A tyrosine projecting from a helix, next to a phenylalanine and facing a bed of strands, marked the binding site on this target, a DUF424 family protein from Archaea. The binder was a nanobody. All structures and binding outcomes described here came from computation, and none was measured.

Target sequence: MVKKVYLKKYESGGEILVAVCDENLLGKRFTEGKLVLDVKKEFYGGTLVTIDEAIRELKKATIANIVGENIVREALKEGLIHEEAILWVSNIPHAQIVKIKYPFI

Starting nanobody: QLQLVESGGGLVQAGGSMRLSCAASGSIINSWMGWHRQAPGKQRELVAAIGYALEIYDDSVKGRFTISRDNTKNTVYLQMNSLKVEDTAVYYCARSDTIYGLNPDYWGQGTQVTVSS

Computed backbone of the complex, before any changes:
């Protein structure tokens, strides 16, 4: 069974931000303690794609915001994030990815 | 050179509502944004912060205040409902390039909020 995710891209000031959430999380809001995780349709409600397609786009992005067990697990597997960078809200994982584009000149 | 300009403060009766706005002179899409406040004789404290999907609220305001952002307008908002006299403070908009807005790099000049009984 092919799991799907929502993917939306944003460009501003030379940055390419890719927002991805598991299909079942779009529009949902989770609260735990001081934290609110709000998977807004406005921010995440883009194109429904396969996880493989999403991973390819995440590798090209300069910044990524990902939400959900399926996309976060695949991003871990691909080495895009470290486990320590995952924030859990009501058992929903969230991670932000920021890439360094120019290590040397 | 990034400027943050707060507006919307003023005098309000307890139980009332007020909305603060913070206009940034440049893009905020990559940043954690937040509202802090400083009451007379107290240290500046975090009120709320927002990344993208994540919002953080101080316990004293949770359920009453809502932070939001509009990245196309480079603007952050604080909707304050059920205001209490204890909410009286100067409110500062802040930007941090670190996760969760814990160490703001940029501050606005502040806007006074006064809640009368």
């Amino acid at each position: 069974m092919v799991k799907k995710v929502y993917l939306k891209k944003y460009e501003s000031g030379g940055e390419i931000l890719v927002a991805v959430c598991d299909e079942n999380l779009l529009g949902k809001r989770f609260t735990e303690g001081k934290l609110v995780l709000d998977v807004k349709k406005e921010f995440y409600g883009g194109t429904l794609v396969t996880i493989d397609e999403a991973i390819r786009e995440l590798k090209k992005a300069t910044i990524a915001n990902i939400v959900g067990e399926n996309i976060v697990r695949e991003a871990l597997k691909e080495g895009l994030i470290h486990e320590e960078a995952i924030l859990w809200v009501s058992n929903i994982p969230h991670a932000q990815i920021v890439k360094i584009k120019y290590p040397f000149i | 050179q990034l400027q943050l300009v707060e507006s919307g403060g003023g005098l309000v009766q307890a139980g009332g509502s007020m909305r603060l706005s913070c206009a940034a002179s440049g893009s905020i899409i990559n940043s954690w944004m937040g509202w802090h406040r400083q009451a007379p004789g107290k240290q500046r404290e975090l009120v709320a912060a927002i990344g993208y999907a994540l919002e953080i609220y101080d316990d004293s305001v949770k359920g009453r205040f809502t932070i939001s952002r509009d990245n196309t307008k480079n603007t952050v908002y604080l909707q304050m409902n059920s205001l209490k006299v204890e909410d009286t403070a100067v409110y500062y908009c802040a930007r941090s390039d670190t996760i969760y807005g814990l160490n703001p790099d940029y501050w606005g000049q502040g806007t006074q909020v006064t809640v009368s009984s």

Residues were numbered sequentially along each chain, without an antibody numbering scheme. In the starting model, CDR2 ran along a target strand, with binder Ala53, Glu55 and Tyr57 making backbone hydrogen bonds to target Asp38, Val36 and Lys34, respectively. Ala53 also rested against that helical tyrosine, target Tyr44, while binder Tyr52 and Leu54 covered nearby, largely nonpolar surface. CDR1 reached the area around target Ser12, and Tyr100 of CDR3 lay on target Leu87. Each mutant was built on the best design so far, called the template, and compared with it.

I29V, in CDR1, underperformed in silico. Binder Ile29 had only grazed target Tyr10, Ser12 and Leu17, and the mutant gave no reliable pose in which to examine the valine. Valine is one carbon smaller than isoleucine, so it probably fell short of a surface that was already almost out of reach. The starting design remained the template.

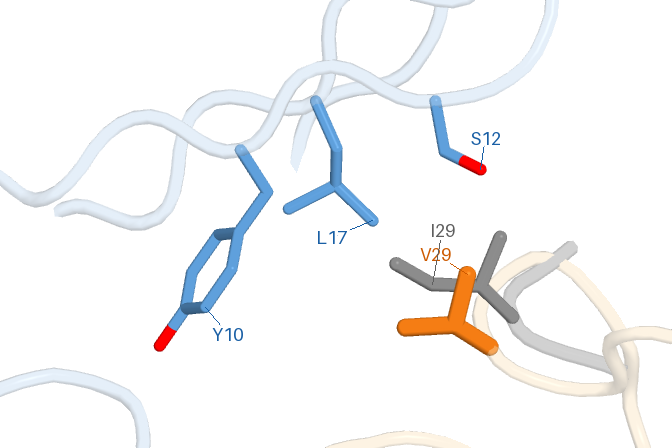
I29V beside target Tyr10, Ser12 and Leu17, with the old side chain in gray, the new one in orange and target residues in blue. Dashes in these pictures mark polar contacts in a single prediction; some don't hold up in repeat predictions, and the text doesn't count them.

The predicted effect of Y57Q, in CDR2, was negative. Binder Tyr57 had bonded to the backbone of target Lys34 and leaned on target Val36. The mutant could not be placed with confidence. Glutamine can make the same backbone bond, so the likelier cost was exchanging a broad ring for a flexible polar chain beside a nonpolar residue. The mutation was dropped.

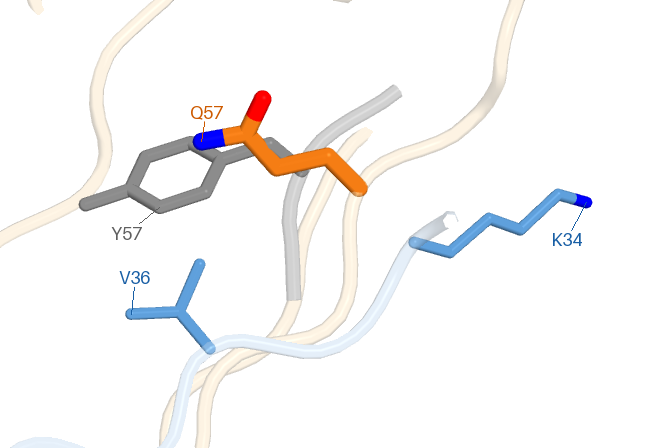
Y57Q with target Lys34 and Val36.

S27I, in CDR1, left predicted binding about the same. Binder Ser27 had formed a hydrogen bond to target Ser12, which the isoleucine merely brushed. That bond apparently contributed little, as is common where water can satisfy the same polar groups. The template kept its serine.

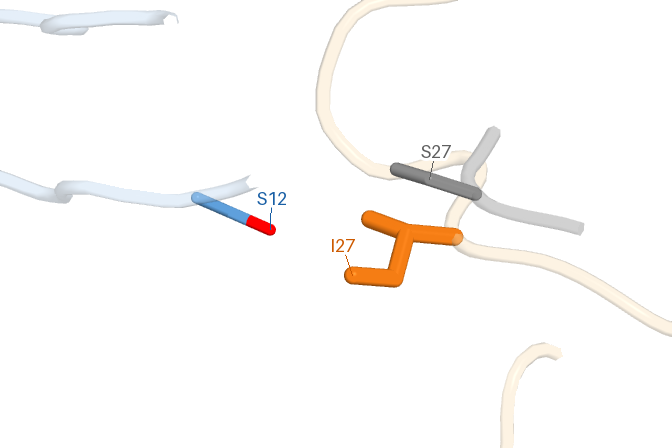
S27I next to target Ser12.

The CDR2 mutant I56R came out far ahead in the prediction. Binder Ile56 had contacted target Leu35, whereas the arginine lay against both Leu35 and Lys34. Elsewhere, binder Asp59 gained a salt bridge to target Lys34, and binder Ile29 and Tyr100 settled against target Glu15 and Leu35, respectively. The arginine formed no salt bridge itself, so the benefit may have come from its long aliphatic stem and a better seating of the surrounding loops. This mutant became the template.

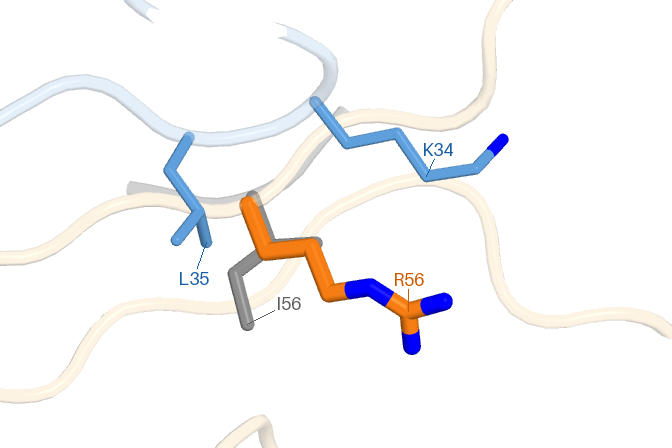
I56R alongside target Lys34 and Leu35.

L54H+I99L was expected to be a much weaker binder and was set aside. Binder Leu54 had nestled against target Leu87 and His94, while Ile99, in CDR3, had no consistent partner. No dependable arrangement of the mutant complex emerged. A polar imidazole would plausibly suit that patch less well than leucine, although the pairing left the individual effects unresolved.

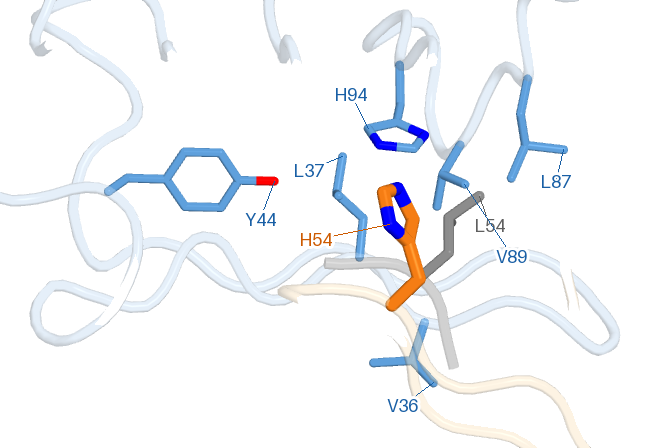
L54H among target Leu37, Tyr44, Leu87, Val89 and His94.

A53V+D58Y was predicted to diminish binding sharply. Binder Ala53 had sat against target Tyr44 with its backbone bonded to target Asp38, and binder Asp58 had only skimmed target Lys34. The mutant's placement was too uncertain to read contacts from. A branched valine may have crowded a spot where the two backbones came close, but the new tyrosine could also have contributed. Neither mutation was kept.

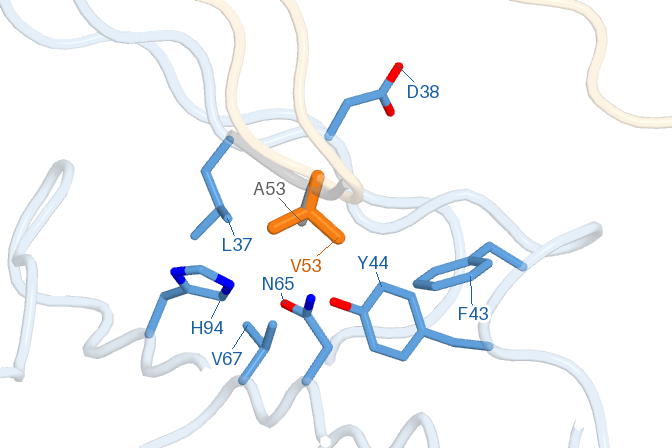
A53V near target Leu37, Asp38, Phe43, Tyr44 and Asn65.

Y52W+I99L finished about level with the template in silico and was not adopted. Like binder Tyr52, the tryptophan covered target Leu17 and Phe43, and it also reached Asn65. Binder Leu99 made a glancing contact with target Leu87, while binder Ile29 came away from target Glu15. The larger ring brought no evident net gain. Because I99L was tolerated here, L54H became the likelier cause of the loss predicted for L54H+I99L.

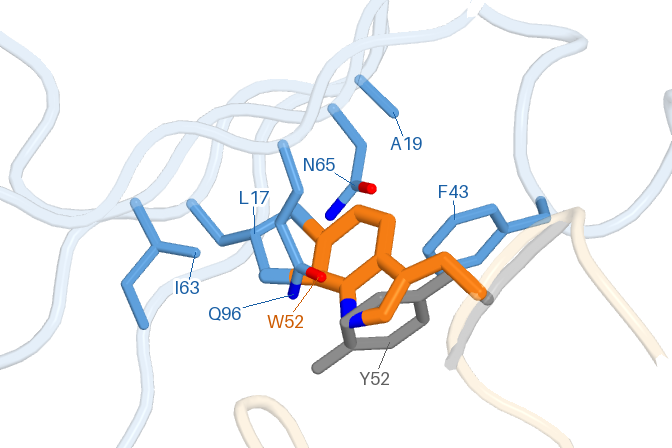
Y52W with target Leu17, Phe43, Asn65 and Gln96.

R56E+I99V fell far behind in the prediction. Binder Glu56 still touched target Leu35 but lost the arginine's contact with Lys34. The three contacts gained elsewhere with I56R also disappeared, including the salt bridge from binder Asp59. New contacts from binder Val99 to target Val98, and from binder Tyr100 to the backbone of target Ala85, did not compensate. An extra acid may have been unfavorable in a binder stretch already holding Glu55, Asp58 and Asp59, though R56E was not tested alone. The template stood.

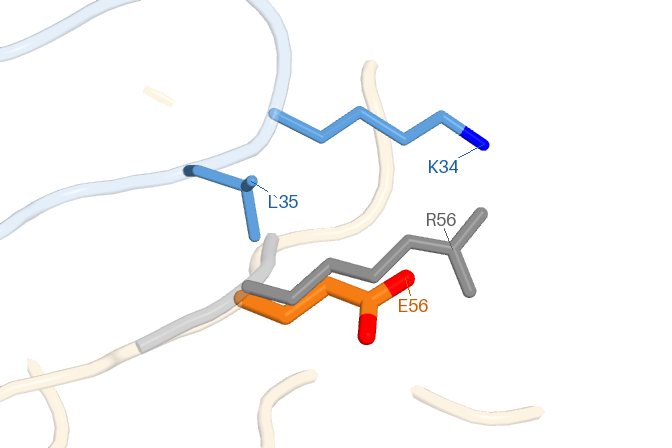
R56E beside target Lys34 and Leu35.

A53Y, on its own, had a strongly negative predicted effect and was discarded. Binder Ala53 had fitted against target Tyr44 while bonding to the backbone of Asp38, and with tyrosine there the model found no convincing pose. This time the loss belonged to position 53 alone. The simplest reading was that a space suited to a methyl group could not take a ring without disturbing the paired backbones.

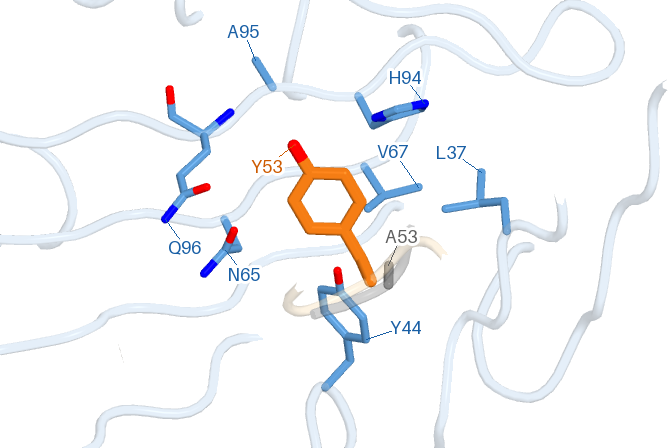
A53Y among target Leu37, Tyr44, Asn65, Val67 and His94.

W32Y+Y52N outperformed the template in silico. Binder Asn52 gave up the tyrosine's contact with target Leu17, stayed against Phe43 and added a hydrogen bond to Gln96. In CDR1, Trp32 had lacked a regular contact, and Tyr32 lightly touched that same glutamine. Binder Glu55 lost its salt bridge to target Lys40, and binder Tyr100 left target Leu35. A compact amide may have matched the polar Gln96 better than a ring did, but the credit could not be divided. Both mutations were carried forward.

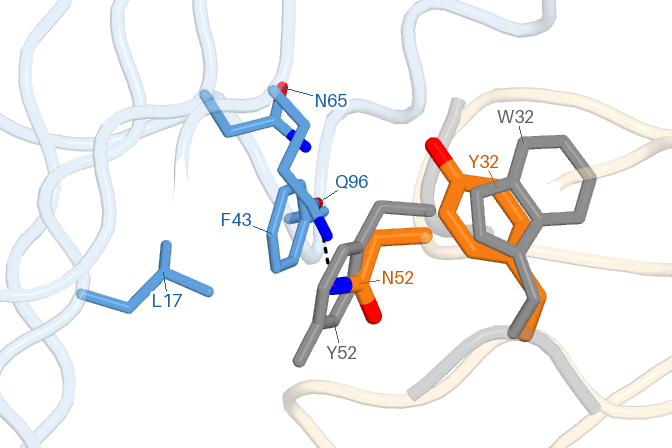
W32Y+Y52N with target Leu17, Phe43, Asn65 and Gln96.

N30D+E55P was expected to bind far more weakly than the new template and was rejected. Binder Asn30 had made only faint contacts with target Glu15, Ile63 and Gln96. Binder Glu55, although near the like charge of target Asp38, had formed a salt bridge with Arg29, plus packing and a backbone bond with Val36. The mutant yielded no trustworthy pose, and either mutation could have been responsible. Proline lacks the amide hydrogen used in strand pairing, and aspartate would bring a negative charge toward target Glu15.

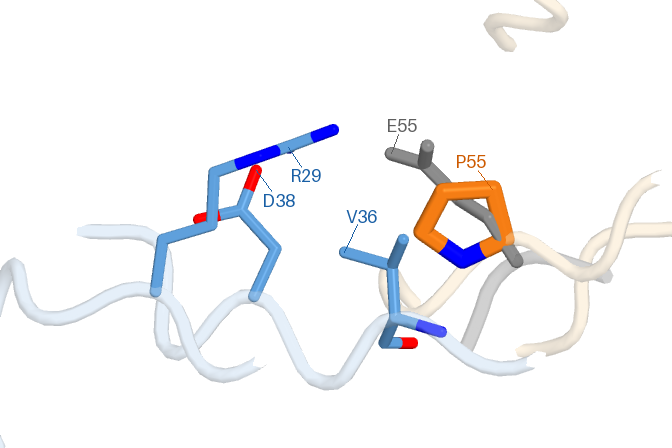
E55P laid onto the template's pose, with target Arg29, Val36 and Asp38.

Y32A+A53W underperformed badly in silico, leaving the template unchanged. Binder Tyr32 had been in marginal contact with target Gln96, and binder Ala53 had held its place at target Asp38 and Tyr44. The mutant had no well-defined position on the target. Crowding by tryptophan would agree with the A53Y result, although removing the ring at position 32 may have added to the loss.

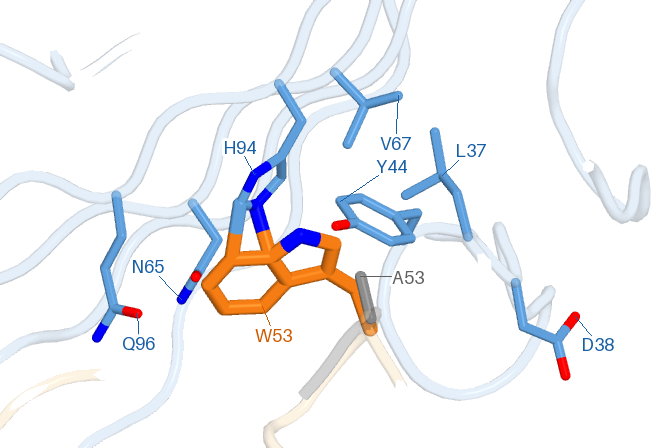
A53W near target Leu37, Asp38, Tyr44, His94 and Gln96.

I29L+R56L was predicted to boost binding. In the template, binder Ile29 had rested on target Tyr10. The leucine instead engaged target Ser12, Leu17 and Ile63, and neighboring binder Asn30 gained a hydrogen bond to target Glu15. Binder Leu56 kept the contact with target Leu35 but not Lys34, which also lost its salt bridge to binder Asp59. Leucine branches farther from the backbone than isoleucine, which may have helped position 29 reach the nonpolar patch. Neither mutation was isolated, but a positive charge at position 56 was evidently dispensable in this combination. The double mutant became the template.

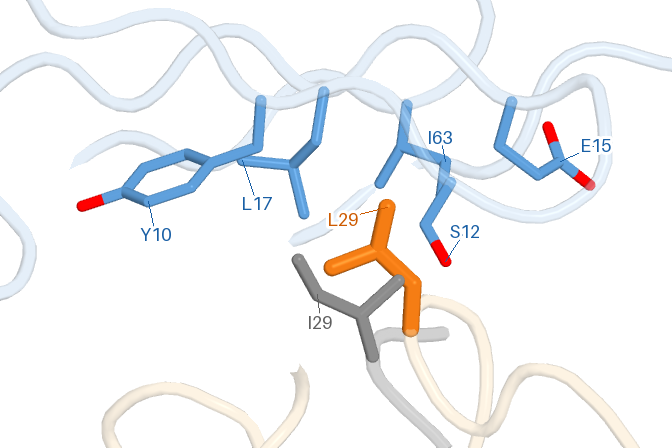
I29L with target Tyr10, Ser12, Glu15, Leu17 and Ile63.

For S27K+A53F, the predicted effect was large and negative. Binder Ser27 had touched and hydrogen-bonded to target Ser12, and binder Ala53 had retained its usual contacts with target Asp38 and Tyr44. The mutant complex could not be modelled reliably. Since position 27 had tolerated isoleucine and position 53 had not tolerated tyrosine, phenylalanine was the stronger suspect. Both mutations were dropped.

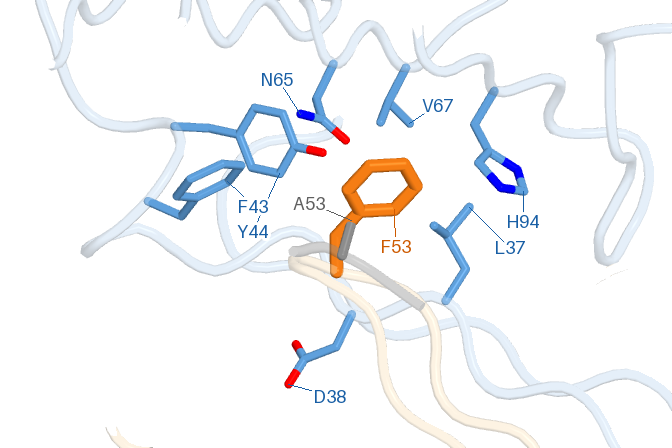
A53F among target Leu37, Asp38, Phe43, Tyr44 and His94.

L29V+Y57F came out behind in the prediction and was not retained. Where binder Leu29 had pressed against target Ser12, Leu17 and Ile63, valine only brushed Leu17 and Phe43, and the bond from binder Asn30 to target Glu15 vanished. Binder Phe57 preserved the backbone bond to target Lys34 but lost the tyrosine's packing against Val36. Both positions thus gave up contact, echoing the separate results for I29V and Y57Q.

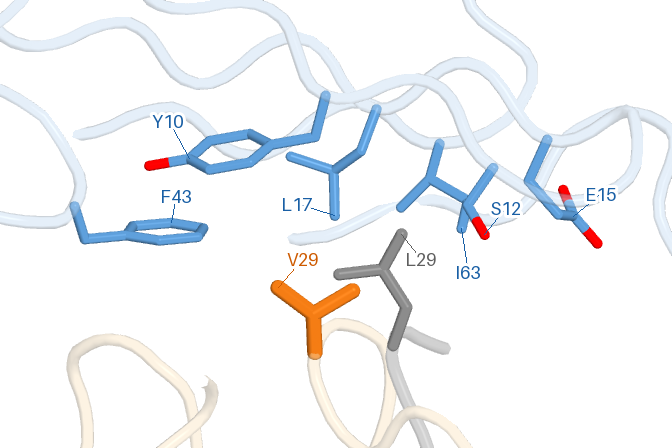
L29V beside target Ser12, Glu15, Leu17, Phe43 and Ile63.

A53Q+I99Y was expected to be a far weaker binder, and the template was kept. Binder Gln53 maintained the alanine's contacts with target Asp38 and Tyr44, added packing against Leu37 and His94, and hydrogen-bonded to Asn65. Binder position 99 traded target Leu35 for Leu87. Meanwhile, binder Leu29 slipped off target Ser12, and binder Asn30 and Asn52 lost their hydrogen bonds to target Glu15 and Gln96. Accommodating the larger side chains may have shifted the loops, so that local gains came at the expense of the wider interface.

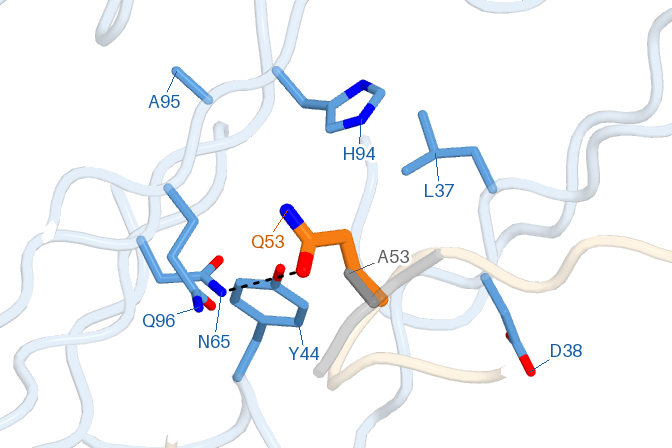
A53Q with target Leu37, Asp38, Tyr44, Asn65 and His94.

The best design overall carried I29L+W32Y+Y52N+I56L relative to the starting nanobody. It far outperformed the start in silico, and its interface was modelled with confidence.

Final sequence: QLQLVESGGGLVQAGGSMRLSCAASGSILNSYMGWHRQAPGKQRELVAAIGNALELYDDSVKGRFTISRDNTKNTVYLQMNSLKVEDTAVYYCARSDTIYGLNPDYWGQGTQVTVSS

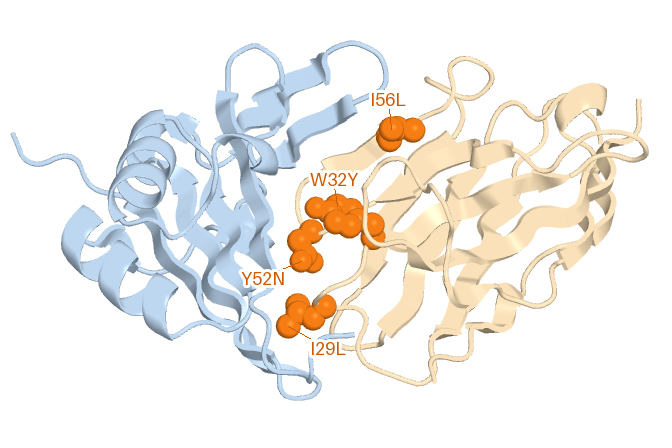
The whole final complex, with the target in pale blue, the binder in pale orange and the side chains that differ from the start as orange spheres.

Taken together, the predictions favored a binder whose CDR2 paired with the target backbone from Lys34 to Asp38, through binder positions 53, 55 and 57. Along that stretch they preferred a small alanine at 53 against target Tyr44, leucine at 54 against target Leu37, Leu87 and His94, glutamate at 55 facing target Arg29, and tyrosine at 57 over target Val36. Position 56 was served by arginine or leucine, each offering an aliphatic surface to target Leu35. Around this core, the favored combinations placed leucine at 29 on target Leu17 and Ile63, with asparagines at 30 and 52 bonding to target Glu15 and Gln96, and tyrosine at 32. Binder position 27 appeared more forgiving.

The clearest thing to avoid was bulk at binder position 53, since every mutant that enlarged it fell far behind in the prediction, although only tyrosine was tested alone. Valine at 29 and glutamine at 57 were also disfavored. So, on the weaker evidence of double mutants, were histidine at 54, proline at 55 and an acid at 30 or 56.